Student: Which surface of the target, a GIY-YIG nuclease family protein from Alphaproteobacteria, does this minibinder cover?

Target: MFFTYMVTNQYLGTLYTGHTDDLSRRIDEHRNGALPGFSKKYGCTHLVWFELHETRASAFRRERQIKRWNRAWKIRLIKKLNPKWDDLYPKLSEAFVYDEQRIFNPARL

Starting binder: MSISAIDSKELSEQAIHEFVIQFIKKQRAFRKIKKRLKKKKDNGIISDSDFKKKVRKYKKKIYSYYRIKLRKLKKKLQ

The two are predicted to dock like this:
Amino acid sequence: MFFTYMVTNQYLGTLYTGHTDDLSRRIDEHRNGALPGFSKKYGCTHLVWFELHETRASAFRRERQIKRWNRAWKIRLIKKLNPKWDDLYPKLSEAFVYDEQRIFNPARL
Amino acid sequence: MSISAIDSKELSEQAIHEFVIQFIKKQRAFRKIKKRLKKKKDNGIISDSDFKKKVRKYKKKIYSYYRIKLRKLKKKLQ
């Protein structure tokens, strides 16, 4: 499973697009300044959009596609499910209390 | 993310999105489990073979669960 995502520095701010196999870890890295380059330079640490892909190739093609879009198309994509540009990271990073019985029996949530 | 009573058309996309969030939480939990198992291996409590076997078993359970549940959810929402 792979993800294409966008991070920002503020409402209607600078956008960075990427892909990963582990979204919560990647956003941890953005927030900690562990990734050199554009996203660090502009302080893009808030997750505003993501999309699940079954393959890395599909996620990479989507990243390249979105990077070629004009800004208005990126904003429209975010607006569909996240019009206020809420930071989606807290929902992904909530402390998961380890429960071996729940992990072994995932169908019993 | 804000949901209103008039946004019923978007409920299927929201349901898939929320399910993906649950998968991400399980993936994060698996990484924590793997890290703890690696400490046990490094401290000689379990063998390298036992470590690899347990990691493969947990990974298979999480990914099989997610794949089956997502497939059922997509079929229900068609």
């Amino acid at each position: 499973m792979f993800f294409t995502y966008m991070v920002t520095n503020q409402y209607l701010g600078t956008l960075y697009t990427g892909h990963t196999d582990d979204l919560s870890r990647r956003i941890d890295e953005h927030r900690n300044g562990a990734l050199p380059g554009f996203s660090k330079k502009y302080g893009c640490t808030h997750l505003v959009w993501f999309e699940l892909h079954e393959t890395r190739a599909s996620a990479f093609r989507r990243e390249r596609q979105i990077k070629r879009w004009n800004r208005a198309w990126k904003i429209r994509l975010i607006k569909k499910l996240n019009p206020k540009w809420d930071d989606l990271y807290p929902k992904l990073s909530e402390a998961f209390v380890y429960d071996e019985q729940r992990i072994f029996n995932p169908a019993r949530l | 993310m804000s949901i209103s009573a008039i946004d019923s058309k978007e409920l299927s996309e929201q349901a898939i999105h929320e399910f993906v969030i649950q998968f991400i939480k399980k993936q994060r939990a698996f990484r924590k489990i793997k890290k703890r198992l690696k400490k046990k291996k490094d401290n000689g409590i379990i063998s390298d073979s036992d470590f690899k076997k347990k990691v493969r078993k947990y990974k298979k359970k999480i990914y099989s669960y997610y794949r089956i549940k997502l497939r059922k959810l997509k079929k229900k929402l068609q």

Tutor: Its first helix lies across a hydrophobic patch formed by the target's strand residues F3, F50 and L52 and helical L92, bordered by charged D22, D28, K80 and E94. Its second helix reaches the target's M1 and C-terminal tail. All structures and binding changes here are computed, and none is confirmed by measurement.

Student: Each trial mutates the baseline, the best binder so far. What does I21T do to affinity?

Tutor: Predicted affinity decreases, and no reliable pose emerges. Binder I21, in the first helix, rests against target F50, K91 and L92. Threonine is smaller and more polar, so it probably covers that greasy surface less well.

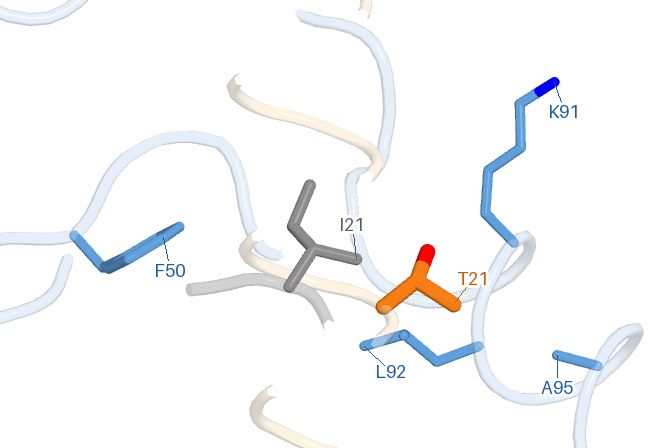
I21T beside target F50, K91 and L92, with the old side chain gray, the new one orange and target residues blue. Throughout, dashed lines are the polar contacts of just the one model drawn; the discussion ignores those that don't recur across predictions.

Student: Does combining I24R, A29Y and Y65N enhance binding?

Tutor: No, predicted binding falls, and the placement is uncertain. The original residues touch target F3 and L92, F96, and L109, respectively. Burying arginine's charge could be costly, but any of these mutations might be responsible.

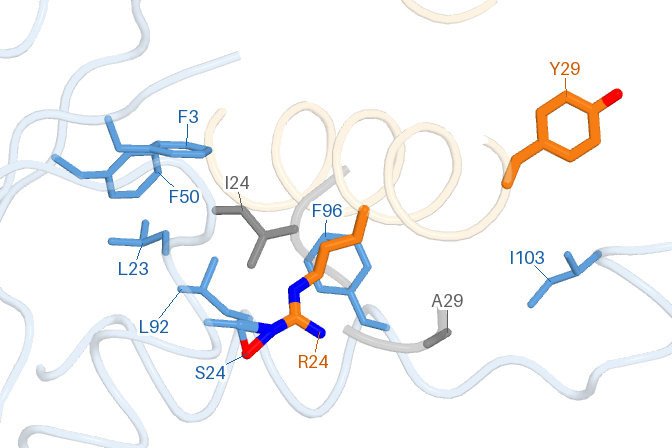
I24R and A29Y near target F3, L92 and F96.

Student: Is the V20Y, Q27H variant worse than the baseline?

Tutor: No, it is predicted to be equivalent, so the baseline stays. The pose shifts: Y20 keeps target F50 but trades L52 for L81 and L88, while H27 hydrogen-bonds to the backbone of target L23 instead of D21. Binder E13 loses its salt bridge to target K80, so gains and losses may cancel.

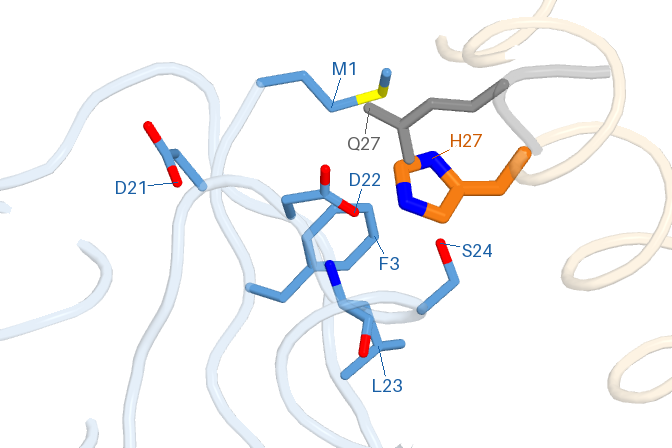
Q27H among target F3, D21, L23 and S24.

Student: How do K26I, K61L and Y66I affect affinity?

Tutor: Computed affinity drops, with no trustworthy pose. In the baseline, K26 grazes target L109, while second-helix K61 and Y66 meet target F104 and M1. Their separate effects cannot be untangled.

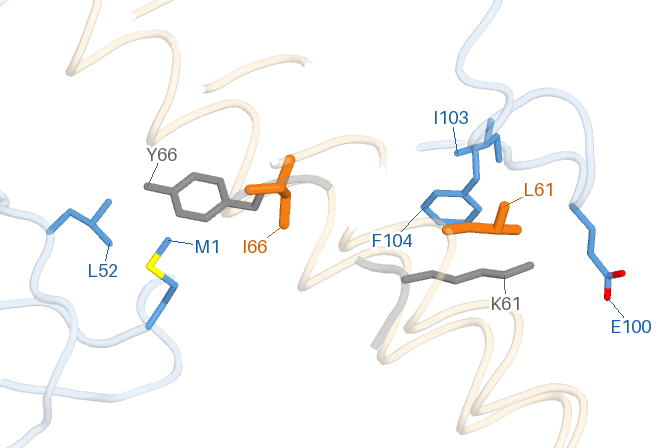
K61L and Y66I near target M1, I103 and F104.

Student: Does R31Q improve binding?

Tutor: No, it is predicted to reduce binding, and the pose becomes doubtful. Binder R31 forms a salt bridge with target D22 while lying against the like-charged target R25. Neutral glutamine removes both attraction and repulsion, which suggests the attraction matters more.

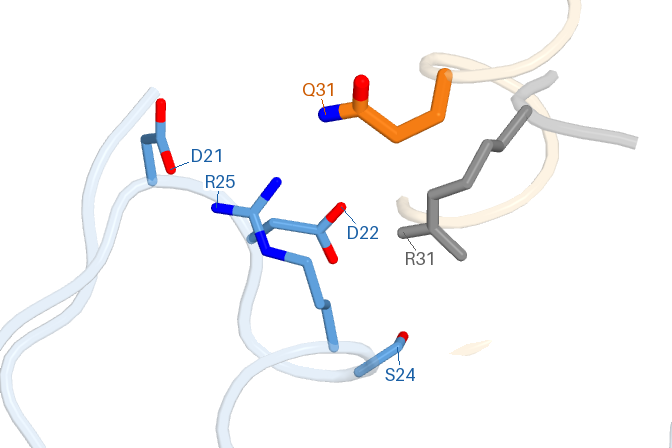
R31Q beside target D22 and R25.

Student: Is binding worse with I21L, K26Q and Y58F?

Tutor: Yes, it is modelled as worse, without a dependable pose. K26 and Y58 only brush the target, so I21 is the likeliest cause: leucine branches differently and may fit target F50, K91 and L92 poorly. This trial does not isolate it, though.

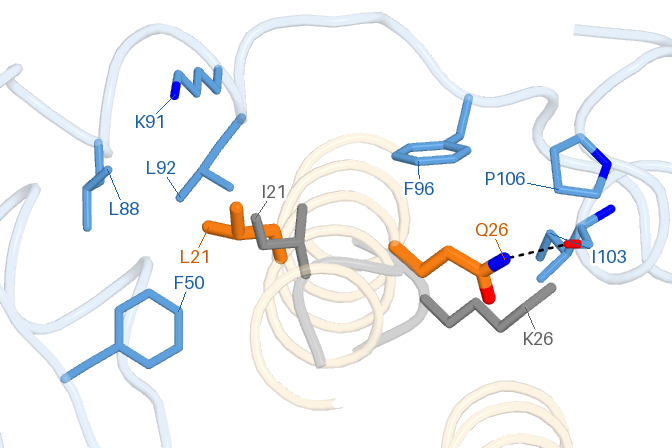
I21L and K26Q near target F50, K91, L92 and F96.

Student: What is the effect of L70W?

Tutor: Predicted affinity increases, making this the new baseline. On the second helix, L70 hardly reaches target L52, whereas tryptophan lies against target M1, L52 and E54. Its broad ring plausibly covers surface that leucine leaves open.

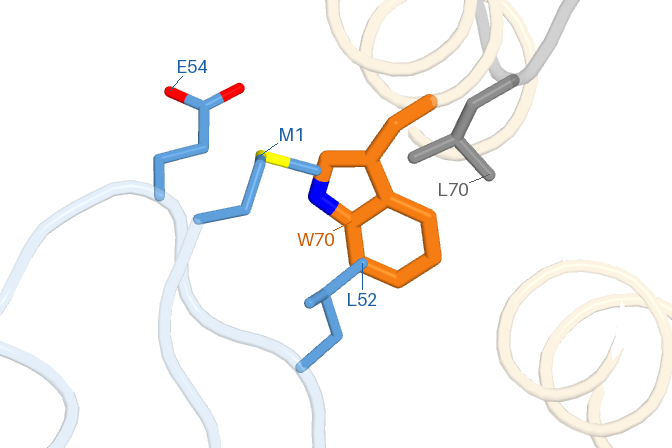
L70W beside target M1, L52 and E54.

Student: Do K25R and A29E strengthen binding?

Tutor: Yes, the prediction improves, and both carry forward. Binder R25 keeps lysine's salt bridge to target E94, hydrogen-bonds to the backbone of target K91, and leans on target L92 and F96. E29 makes less contact with F96 than alanine does. Arginine's branched, charged tip may explain the gain, but it is not tested alone.

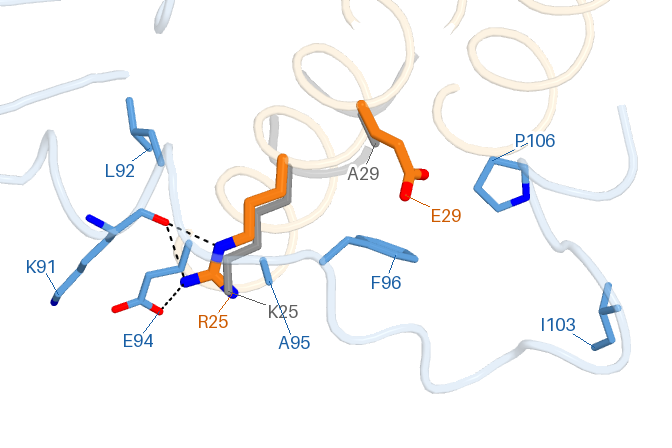
K25R and A29E near target K91, L92, E94 and F96.

Student: Is the I24L, K26G, W70Y variant worse?

Tutor: Yes, predicted binding is weaker. L24 keeps target L23 and L92 but loses F3, and the smaller Y70 retains only target L52. Position 26 skims the target either way, although glycine can destabilize a helix. Each could contribute.

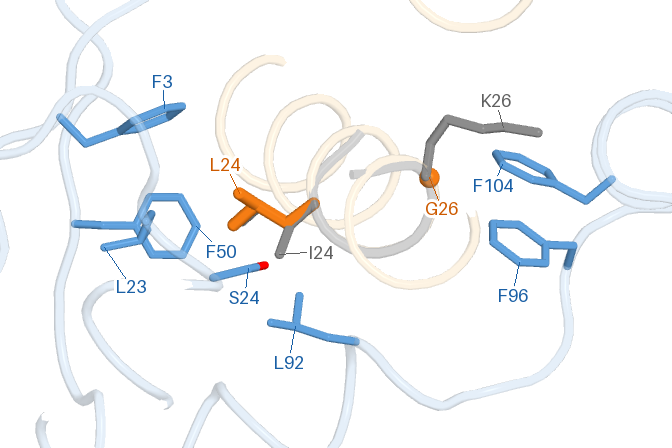
I24L and K26G near target F3, L23, L92 and F96.

Student: What happens to affinity with F23Y, Y58E and Y66L?

Tutor: Computed affinity falls sharply, and the binder adopts a different pose. Binder F23 sits on target M1, F3 and L52; tyrosine keeps F3 but moves to L23 and S24, hydrogen-bonding to the L23 backbone. L66 touches target M1, and position 58 stays unengaged. The added hydroxyl may not suit the original hydrophobic site, though the other mutations cloud this.

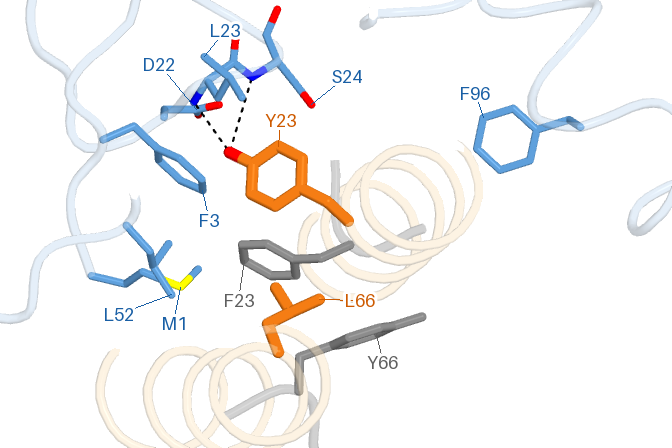
F23Y and Y66L near target M1, F3, L23 and L52.

Student: Do F19L, I24S and I62L enhance binding?

Tutor: Yes, in the prediction, and all join the baseline. S24 keeps target L92 but gives up F3 and L23; position 19 still grazes target L52, and 62 has no lasting contact. Elsewhere, binder H17 gains target L88, and binder R28 hydrogen-bonds to target Y89. Perhaps the helix settles better, but the mutated residues' own contacts do not explain it.

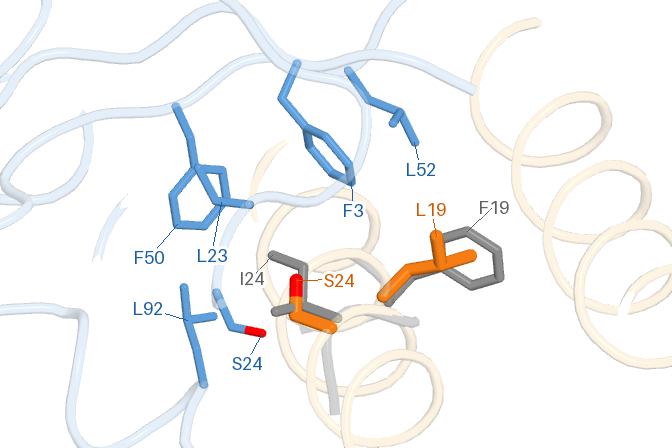
I24S and F19L near target F3, L23, L52 and L92.

Student: Is H17K worse than the baseline?

Tutor: Yes, it is predicted to be. Binder H17 nestles against target F50, L81 and L88, while lysine keeps only F50. A compact ring probably suits this hydrophobic corner better than a flexible, charged chain.

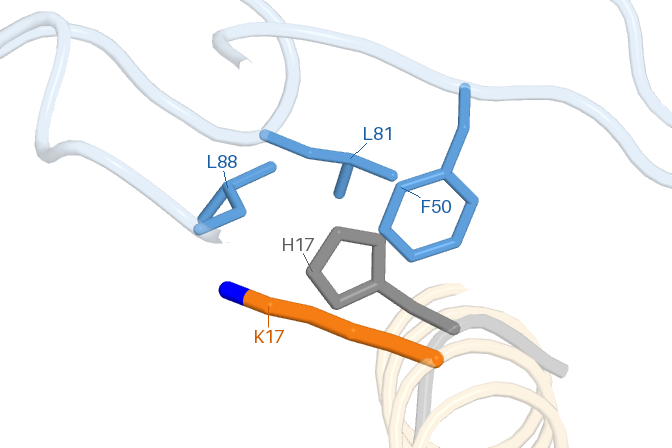
H17K beside target F50, L81 and L88.

Student: How do D7K and Q22R change affinity?

Tutor: Predicted affinity rises, and both are kept. Neither position holds a steady contact before or after, though binder I21, F23 and Q27 gain target F50, L52 and F3, respectively. Added positive charge might complement the target's acidic residues, but the cause is unclear.

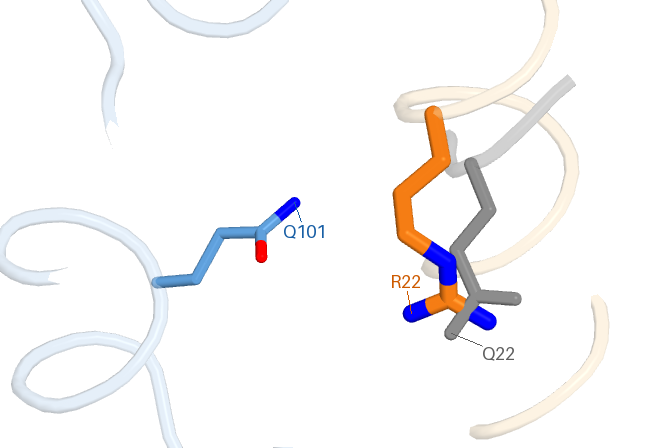
Q22R near target Q101.

Student: Does H17R with E29R enhance binding?

Tutor: No, computed binding is much weaker. R17 keeps target F50 and L81 and even hydrogen-bonds to the L81 backbone, while position 29 stays out of contact. However, binder I21 and F23 lose target F50 and L52, and binder K9 approaches the like-charged target K80. Those changes may outweigh the new bond.

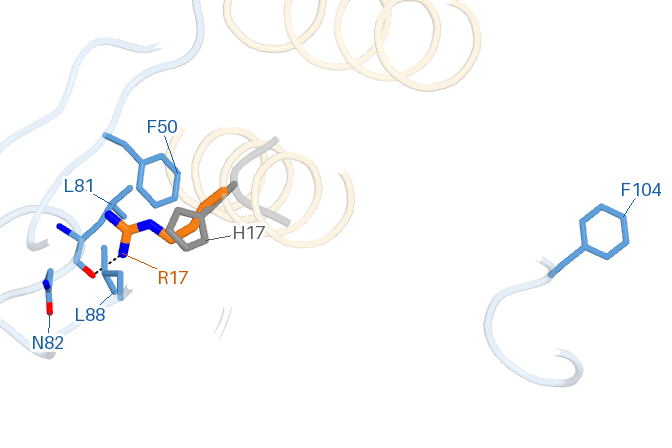
H17R beside target F50 and L81.

Student: Is L11Y with H17M worse?

Tutor: Yes, far worse in the prediction. M17 keeps target F50 but loses L81, and position 11 remains unengaged. The pose shifts, breaking the salt bridge from binder E13 to target K80. With the lysine and arginine variants, this suggests that long, flexible chains replace histidine poorly.

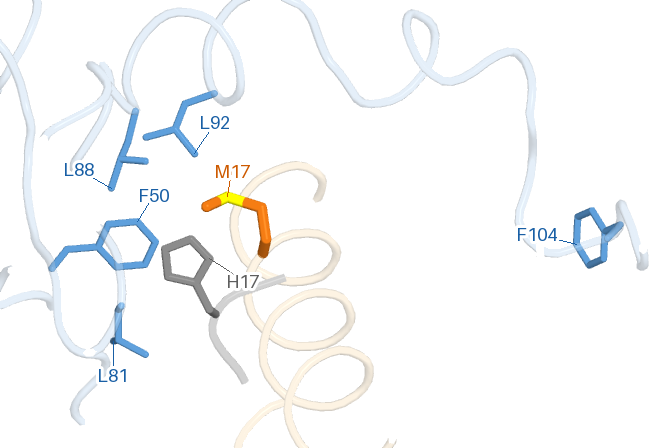
H17M near target F50, L81 and L88.

Student: What does V20T do to affinity?

Tutor: Modelled affinity increases, and the baseline takes it on. Threonine has nearly valine's shape and touches the same target F3, F50 and L52. Binder R67 gains contact with target E54 while binder K74 loses its salt bridge there. The contacts do not reveal why the hydroxyl helps.

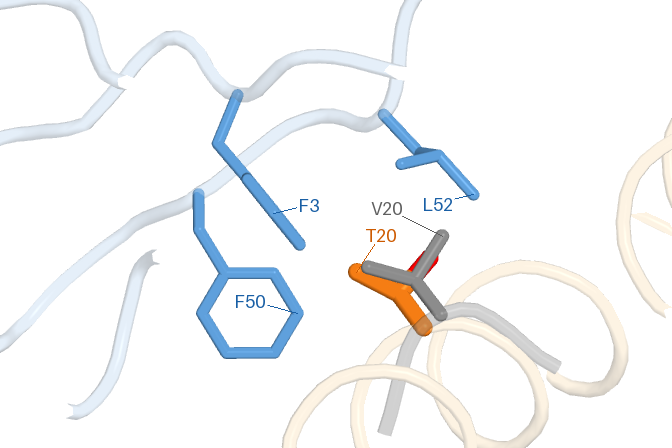
V20T against target F3, F50 and L52.

Student: Do K26G, R56K and K61L improve binding?

Tutor: No, predicted binding is essentially unaltered, so they are not kept. The pose shifts, L61 newly meets target I103 and F104, G26 brushes target F96, and position 56 stays clear. These peripheral contacts seem to bring no net benefit.

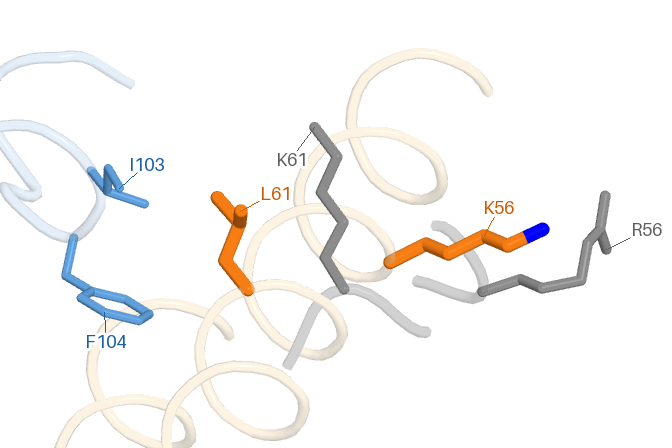
K61L and R56K, with target I103 and F104.

Student: Is the I33Y, K53R, V55A variant worse?

Tutor: No, it is computed to be equivalent, and the baseline stands. None of these positions has a persistent target contact before or after, which fits the outcome.

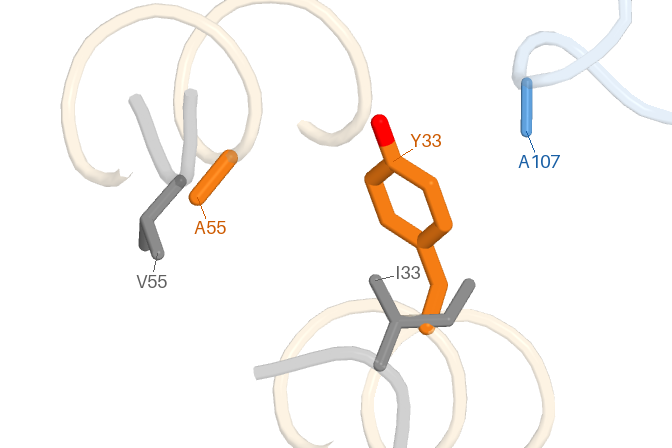
I33Y and V55A, with target A107.

Student: What effect do K40E and K61L have?

Tutor: None is discernible in predicted affinity, so neither is adopted. Position 40 stays off the target, and L61 reaches target P106 in a shifted pose. Again, leucine against the tail brings no evident advantage.

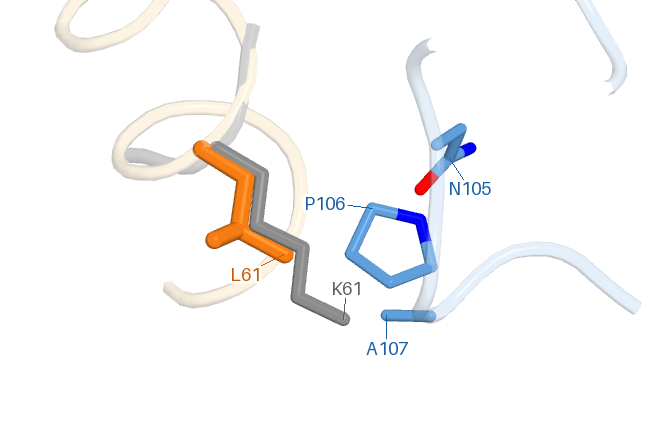
K61L near target N105, P106 and A107, with the old binder laid onto the new pose.

Student: Which design is best overall?

Tutor: The one carrying D7K, F19L, V20T, Q22R, I24S, K25R, A29E, I62L and L70W. It is predicted to bind far better than the start, with a confidently modelled interface.

Final binder: MSISAIKSKELSEQAIHELTIRFSRKQREFRKIKKRLKKKKDNGIISDSDFKKKVRKYKKKLYSYYRIKWRKLKKKLQ

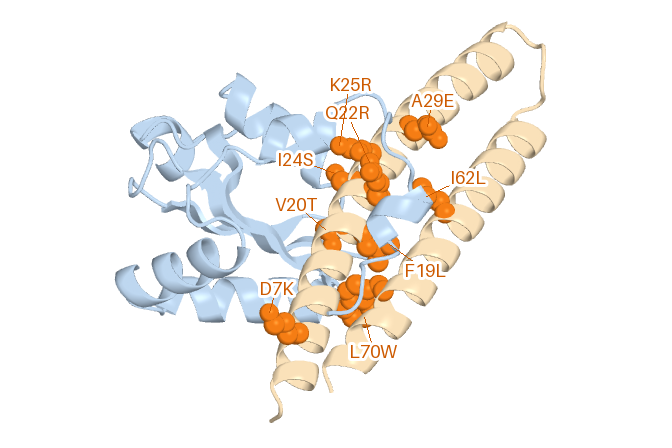
The final complex, with the target pale blue, the binder pale orange and side chains that differ from the start as orange spheres.

Student: So what does this target want from a binder?

Tutor: The predictions favor a helix fitted closely to the patch around target F3, F50, L52 and L92, with histidine at binder position 17, threonine at 20, isoleucine at 21 and phenylalanine at 23. Small serine is accommodated at 24. On the second helix, they favor a broad tryptophan at 70, over target M1, L52 and E54.

Around the rim they favor complementary charges: binder E13 with target K80, and binder arginines 25, 28, 31 and 71 with target E94, D28, D22 and E54, respectively. Of these pairs, only the one at 31 is probed by a lone mutation.

They argue against threonine at 21, neutral glutamine at 31 and long, flexible chains at 17. Leucine at 21 and tyrosine at 23 or 70 also look unfavorable, though each appears only alongside other mutations. Extra hydrophobic contact with the target's tail shows no predicted gain.